Mutations in a minibinder against AdhR

The target is the HTH-type transcriptional regulator AdhR, from Bacillota.

Target sequence: MYTVKEIAQKTNLTEHTIRYYTDKGLVPNIQRDKHNNRLFDEESLNWLIRVKYLKDCGMSIKDIKHFVDLYLEGDSSIPLRYEIILKYKEIAREQLEEAIRRVEFMEEKAKRYHRIINQVISDNRGAN

Starting binder sequence: EIELTPAFLDGFREYMRRYRAFEARGLTSDDQVVLDKFSEKHFKGDVSMAEMLSLARKRPELLAGQ

Folding the sequences together gives this model.
Amino acid sequence: MYTVKEIAQKTNLTEHTIRYYTDKGLVPNIQRDKHNNRLFDEESLNWLIRVKYLKDCGMSIKDIKHFVDLYLEGDSSIPLRYEIILKYKEIAREQLEEAIRRVEFMEEKAKRYHRIINQVISDNRGAN
Amino acid sequence: EIELTPAFLDGFREYMRRYRAFEARGLTSDDQVVLDKFSEKHFKGDVSMAEMLSLARKRPELLAGQ
């Protein structure tokens, strides 16, 4: 069993963030000691790592909570979990496409400036 | 299916102002909690960071004048 402090070190999350995620029900089956302090087992650690990745993908707390609740219902919920994942997959794909368009724009701009630089260098050589 | 009411747009602009300030210095997990709490208060948690960023990319004119 790990304390919040130990889990923070393992996940590179702050204790504040970990308490927030557990208070929101994003980590199932959190145990508590006699002083009501959170205790984490290996399964809880794995869940917290998944939550961190899902948050890094921009998932809402509400959608992560919904995903966790569906997971606990068992395999019958797999189609609904898939719908949540598809939503964020599509958003991530749109981000990638926009990043590609930005690269293409800057490549064209770089080609124009490369031609200008070559003309300036060429003109300077010819002047002497 | 986000409805672009004046109230939503006010919240969206404030959300994006905070996000950009955090991103400029490196977005931390605690910063994400701030944004999550903002979303709970102003959008009932119905709009994710991914959706806010997507809207900002698709409709940059909604942030014009900042």
């Amino acid at each position: 069993m790990y304390t919040v402090k130990e889990i923070a070190q393992k996940t590179n999350l702050t204790e504040h963030t970990i308490r927030y995620y557990t208070d929101k029900g994003l980590v199932p089956n959190i145990q508590r000691d006699k002083h009501n302090n959170r205790l984490f087992d290996e399964e809880s650690l794995n869940w917290l790592i998944r939550v961190k990745y899902l948050k890094d993908c921009g998932m809402s707390i509400k959608d992560i909570k919904h995903f966790v609740d569906l997971y606990l219902e068992g395999d019958s919920s797999i189609p609904l979990r898939y719908e949540i994942i598809l939503k964020y997959k599509e958003i991530a794909r749109e981000q990638l496409e926009e990043a590609i368009r930005r690269v293409e724009f800057m490549e064209e701009k770089a080609k124009r400036y490369h031609r200008i630089i070559n003309q300036v260098i060429s003109d300077n050589r010819g002047a002497n | 299916e986000i409805e672009l009411t004046p109230a939503f747009l006010d919240g969206f602009r404030e959300y994006m102002r905070r996000y950009r300030a955090f991103e400029a210095r490196g977005l931390t997990s605690d910063d994400q909690v701030v944004l999550d709490k903002f979303s709970e208060k102003h959008f009932k948690g119905d709009v994710s960071m991914a959706e806010m960023l997507s809207l900002a990319r698709k409709r940059p004119e909604l942030l014009a004048g900042q």

All structures here are modeled, and every effect on binding is a computed estimate that no experiment has tested.

1. How does K37E+K58R compare with the reference, the best design so far and initially the starting binder? Binder K37 rests on target Y20, and binder K58 forms a salt bridge with target E94.

Prediction: It probably matches the reference and is not kept. E37 still rests on Y20, while R58 has no stable partner. The Y20 contact may depend more on side-chain carbons than on charge.

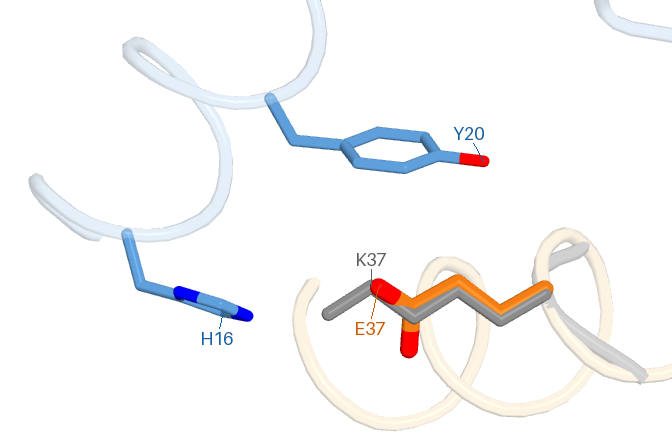
K37E beside target H16 and Y20, with the old side chain gray, the new one orange and target residues blue. The close-ups each come from a single predicted structure, whose polar contacts are dashed; the text counts only contacts that most of the models share.

2. Is D30Q enhancing, neutral or detrimental for affinity? In binder helix 2, D30 lies against target T14 and hydrogen-bonds to both T14 and T17.

Prediction: Detrimental. Q30 keeps the T14 bond and touches target H16, but the T17 bond disappears, as does binder S29's packing there. Binder R57 also ends up near the like-charged target R101. The shorter aspartate probably fits the threonine pair better.

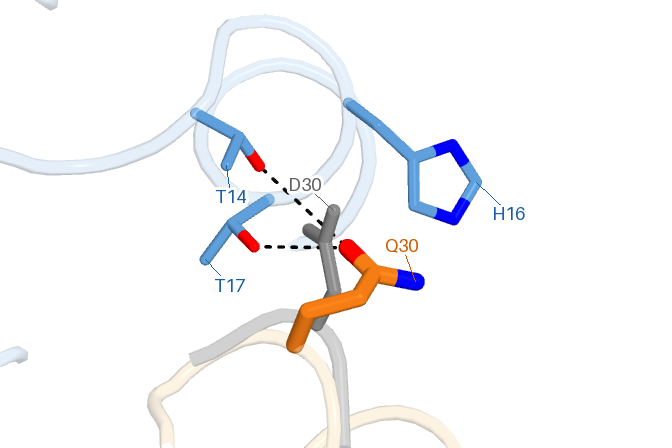
D30Q with target T14, H16 and T17.

3. Is E40D worth making? Binder E40, in helix 2, forms a salt bridge with target K24.

Prediction: Not for binding; little change is expected, and E40 stays. The shorter D40 makes no lasting contact, suggesting that this bridge contributes little.

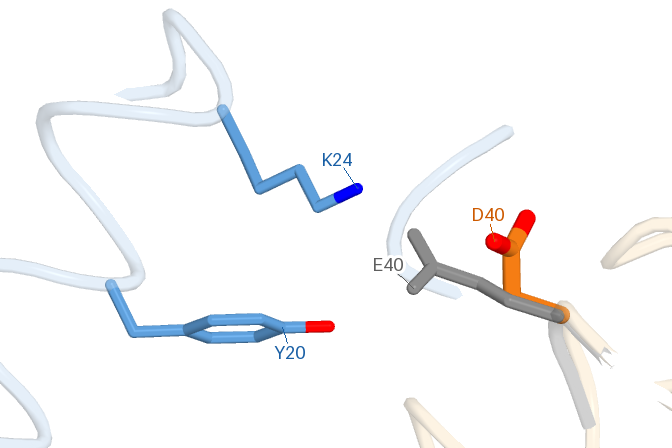
E40D with target Y20 and K24.

4. What happens to affinity with A50Y? Binder A50, in helix 3, nestles against target G58, Y88 and I91, and its backbone hydrogen-bonds to that of G58.

Prediction: Affinity falls. The variant cannot be placed reliably on the target. A tyrosine ring is probably too large for a space that suits a methyl group.

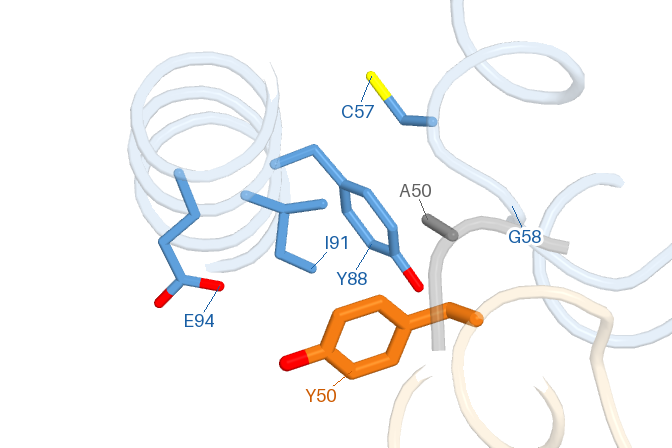
A50Y with target G58, Y88 and I91.

5. How does D36V compare with the reference? Binder D36, in helix 2, touches target Y20 and I61 and forms a salt bridge with target K55.

Prediction: It probably underperforms by a wide margin. No dependable binding arrangement emerges. Valine cannot pair with lysine and is less suited to a helix than most hydrophobic residues, and either may matter.

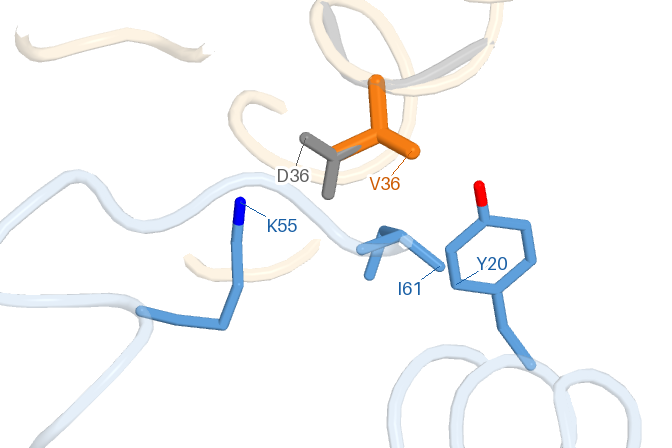
D36V, overlaid on the earlier design's pose, with target Y20, K55 and I61.

6. Is K44E+S48R enhancing, neutral or detrimental? Both positions lie in a binder loop, where K44 grazes target K62 and S48 sits against target S60 and Y88.

Prediction: Strongly detrimental. The binder's placement becomes uncertain. Arginine may crowd the space serine occupies, but neither mutation is tested alone.

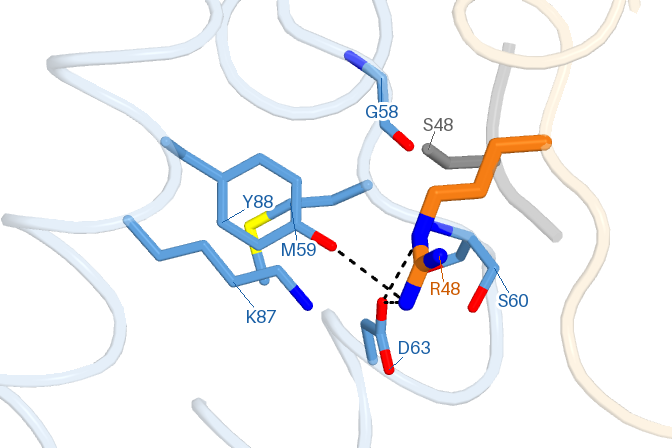
S48R with target M59, S60 and Y88.

7. Is S29F worth making? Binder S29, in helix 2, touches target T17 and hydrogen-bonds to it.

Prediction: Probably, yes. A gain in binding is expected, and S29F joins the reference. F29 lies against target L13, K52 and K55. Covering leucine and the lysines' carbon chains apparently outweighs losing the T17 bond and another between binder Q32 and target D56.

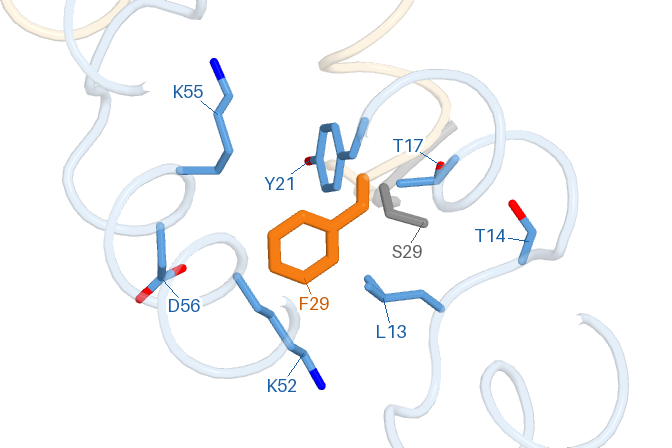
S29F with target L13, T17, K52 and K55.

8. What happens to affinity when D30L is introduced? Binder D30 still hydrogen-bonds to target T14 and T17.

Prediction: Affinity falls sharply. The model finds no convincing complex. Leucine's side chain cannot accept hydrogen bonds, so this result, like D30Q, suggests that the threonine hydroxyls favor a compact polar partner.

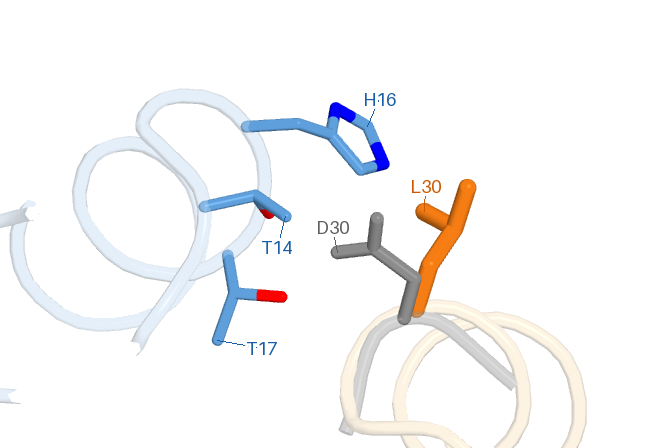
D30L, overlaid on the earlier design's pose, with target T14, H16 and T17.

9. How does M49R compare with the reference? Binder M49, in helix 3, rests on target G58, and their backbones share a hydrogen bond.

Prediction: It probably matches the reference, so M49 stays. R49 preserves those contacts and adds hydrogen bonds to the backbone of target K55 and D56. The cost of pulling arginine away from water may offset them.

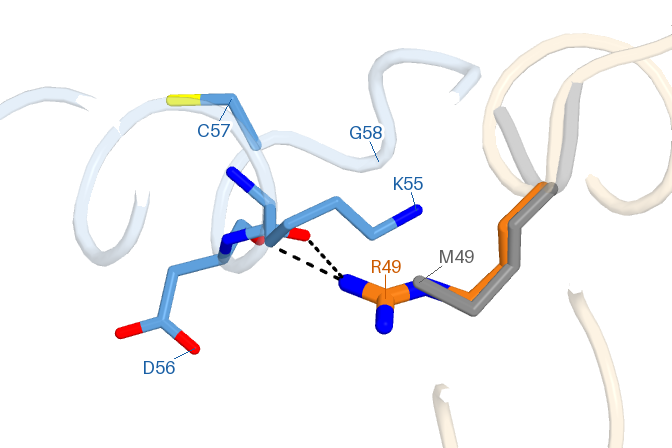
M49R with target K55, D56, C57 and G58.

10. Is S54R enhancing, neutral or detrimental? Binder S54, in helix 3, hydrogen-bonds to target E94.

Prediction: Enhancing, and S54R is carried forward with S29F. R54 forms a salt bridge with E94 and lies along target I91, so both its charge and its length probably help. Nearby, binder R57 gains contact with target Q95 and is no longer close to the positive target R102.

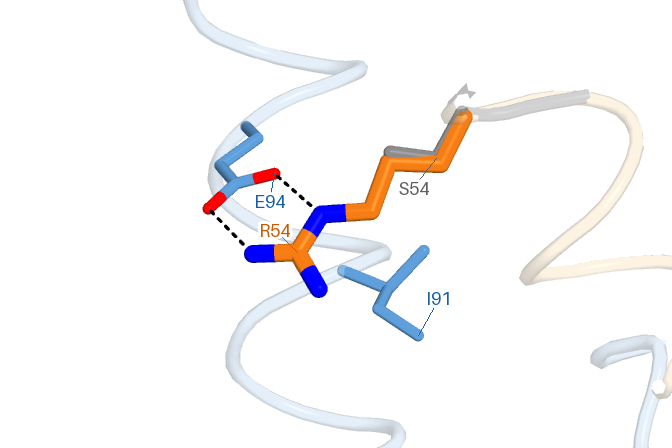
S54R with target I91 and E94.

11. Is Q32S+M52L worth making? Binder Q32, in helix 2, only brushes target K55, and binder M52, in helix 3, has no consistent target partner.

Prediction: Probably not; binding is expected to fall steeply. S32 still brushes K55 and L52 gains no partner, so the contacts do not explain the loss.

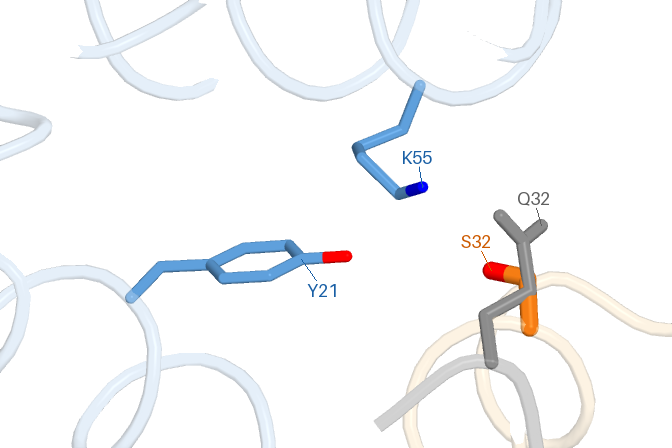
Q32S with target Y21 and K55.

12. What happens to affinity with M49R now that the reference carries R54? Binder M49 still touches target G58 and bonds to its backbone.

Prediction: Affinity holds about steady, and the mutation is not kept. R49 again reaches the backbone of target K55 and D56. Extra hydrogen bonds in a model need not mean a better design.

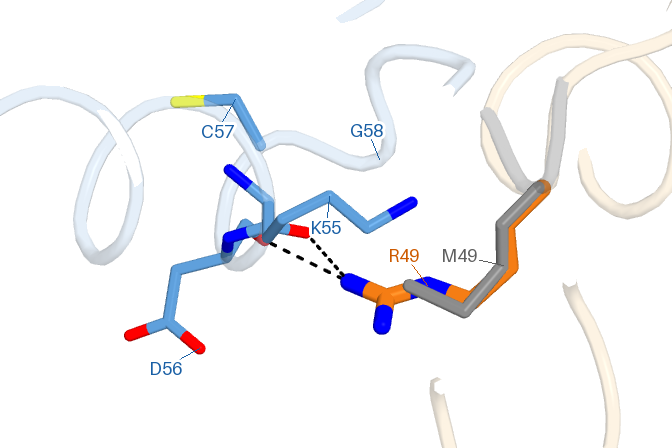
M49R beside target K55, D56, C57 and G58.

13. How does R54Y compare with the reference? Binder R54 lies along target I91 and pairs with the charge of target E94.

Prediction: It probably underperforms the reference. Y54 leans on E94 but loses the salt bridge and the I91 contact. A flexible, positive side chain seems to suit this site better than a neutral ring.

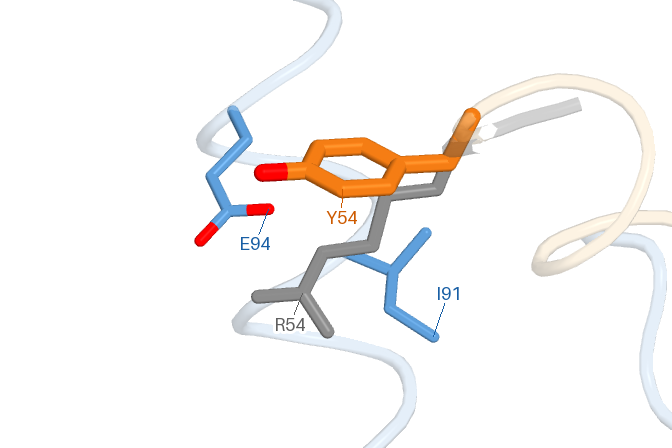
R54Y with target I91 and E94.

14. Is V33I+D36G enhancing, neutral or detrimental? In binder helix 2, V33 sits against target T17 and Y20, while D36 contacts target Y20, I61 and K55.

Prediction: Strongly detrimental. The model cannot settle on a placement. Glycine removes the charge that pairs with K55 and may loosen the helix. That reading agrees with D36V, though V33I could also contribute.

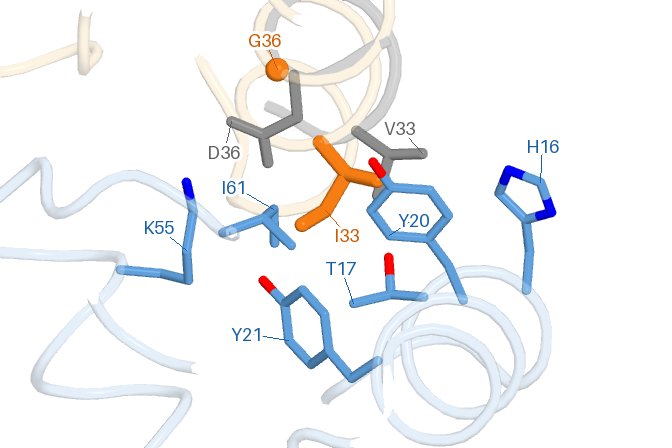
V33I+D36G, overlaid on the earlier design's pose, with target T17, Y20, K55 and I61.

15. Is F29S+M52F worth making? Binder F29 covers target L13, K52 and K55, while binder M52 makes no lasting target contact.

Prediction: Probably not; a large drop in binding is expected. S29 returns to target T17, and F52 finds no partner. Hydrogen bonds appear from binder Q32 to target D56 and from binder E40 to target Y20. Given S29F, losing the ring probably hurts, but M52F may share the blame.

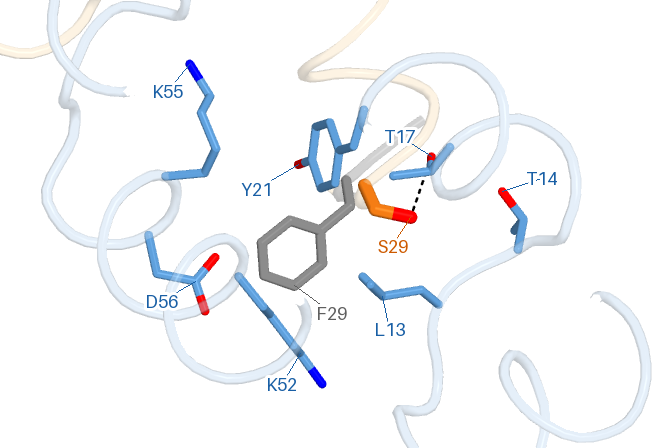
F29S with target L13, T17, K52 and K55.

16. What happens to affinity with M49R+Q66L? Binder M49 rests on target G58, and Q66, at the binder's C-terminus, has no stable target contact.

Prediction: Affinity rises, and both mutations join the reference. R49 keeps the G58 contacts and bonds to the backbone of target K55 and D56, while L66 has no regular partner. Since M49R alone appears neutral, Q66L or the combination may be responsible, but the contacts do not show how.

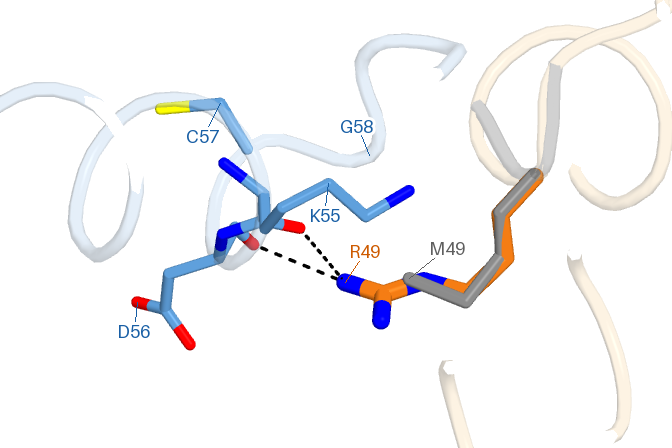
M49R near target K55, D56, C57 and G58.

17. How does R49E+R57A compare with the reference? Binder R49 bonds to the target backbone at K55, D56 and G58. Further along helix 3, R57 touches target Q95 and forms a salt bridge with target E98.

Prediction: It probably falls far short of the reference. No trustworthy arrangement is found. Glutamate's side chain cannot donate hydrogen bonds to backbone carbonyls, and alanine cannot pair with E98. Either loss could matter.

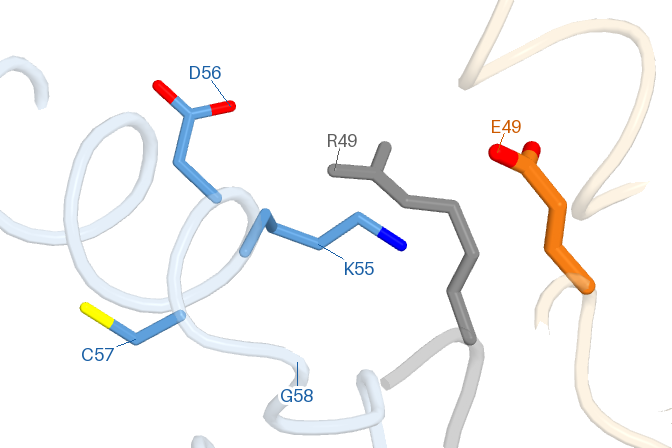
R49E with target K55, D56, C57 and G58.

18. Is F29V enhancing, neutral or detrimental? The ring of binder F29 spans target L13, K52 and K55.

Prediction: Strongly detrimental. V29 touches target L13 and T17 but misses both lysines. Being nonpolar is apparently insufficient here without the ring's reach and broad surface.

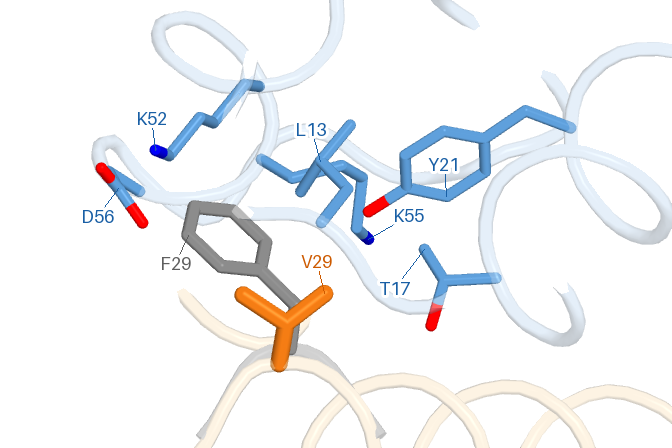
F29V with target L13, T17, K52 and K55.

19. Is R49V worth making? Binder R49 contacts target G58 and hydrogen-bonds to the backbone of target K55 and D56.

Prediction: Probably not; binding is expected to weaken greatly. V49 keeps only the G58 contacts, and binder D46 trades its salt bridge with target K62 for packing and a backbone hydrogen bond. Methionine also lacks arginine's extra bonds yet roughly matches it, so valine's short, branched shape may be the larger problem.

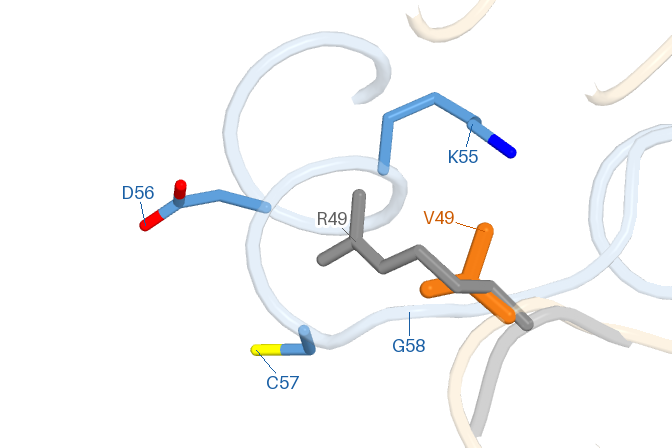
R49V with target K55, D56, C57 and G58.

The best design overall carries S29F+M49R+S54R+Q66L. Its interface is modeled with confidence, and it is predicted to bind far better than the starting binder.

Final sequence: EIELTPAFLDGFREYMRRYRAFEARGLTFDDQVVLDKFSEKHFKGDVSRAEMLRLARKRPELLAGL

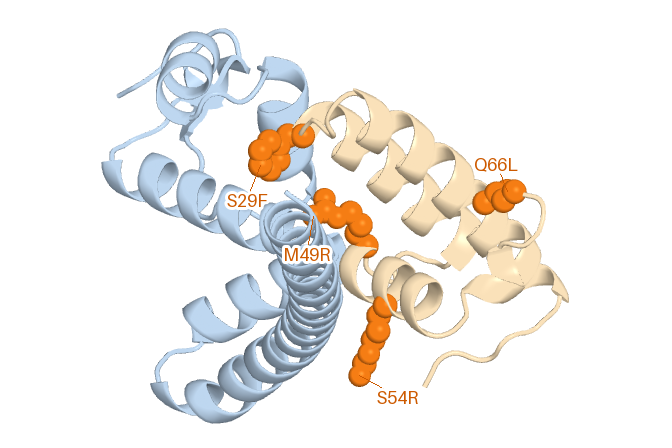
The whole final complex, with the target pale blue, the binder pale orange and side chains that differ from the start as orange spheres.

In binder helix 2, the predictions favor a large aromatic side chain at 29 against target L13, K52 and K55, aspartate at 30 for target T14 and T17, and aspartate at 36 for target K55, Y20 and I61. In helix 3, they favor a long side chain at 49 (arginine or methionine) and a small one at 50, both close to target G58, with arginine at 54 reaching target I91 and E94. Keeping binder S48 and R57 looks prudent, although each is changed only alongside another mutation. Binder positions 37, 40 and 58 appear more tolerant.

The predictions argue against replacing either aspartate, adding bulk at 50, using valine at 29 or 49, or putting tyrosine at 54. They also suggest caution at binder M52, since both paired variants that change it fare much worse even though it has no consistent contact with the target.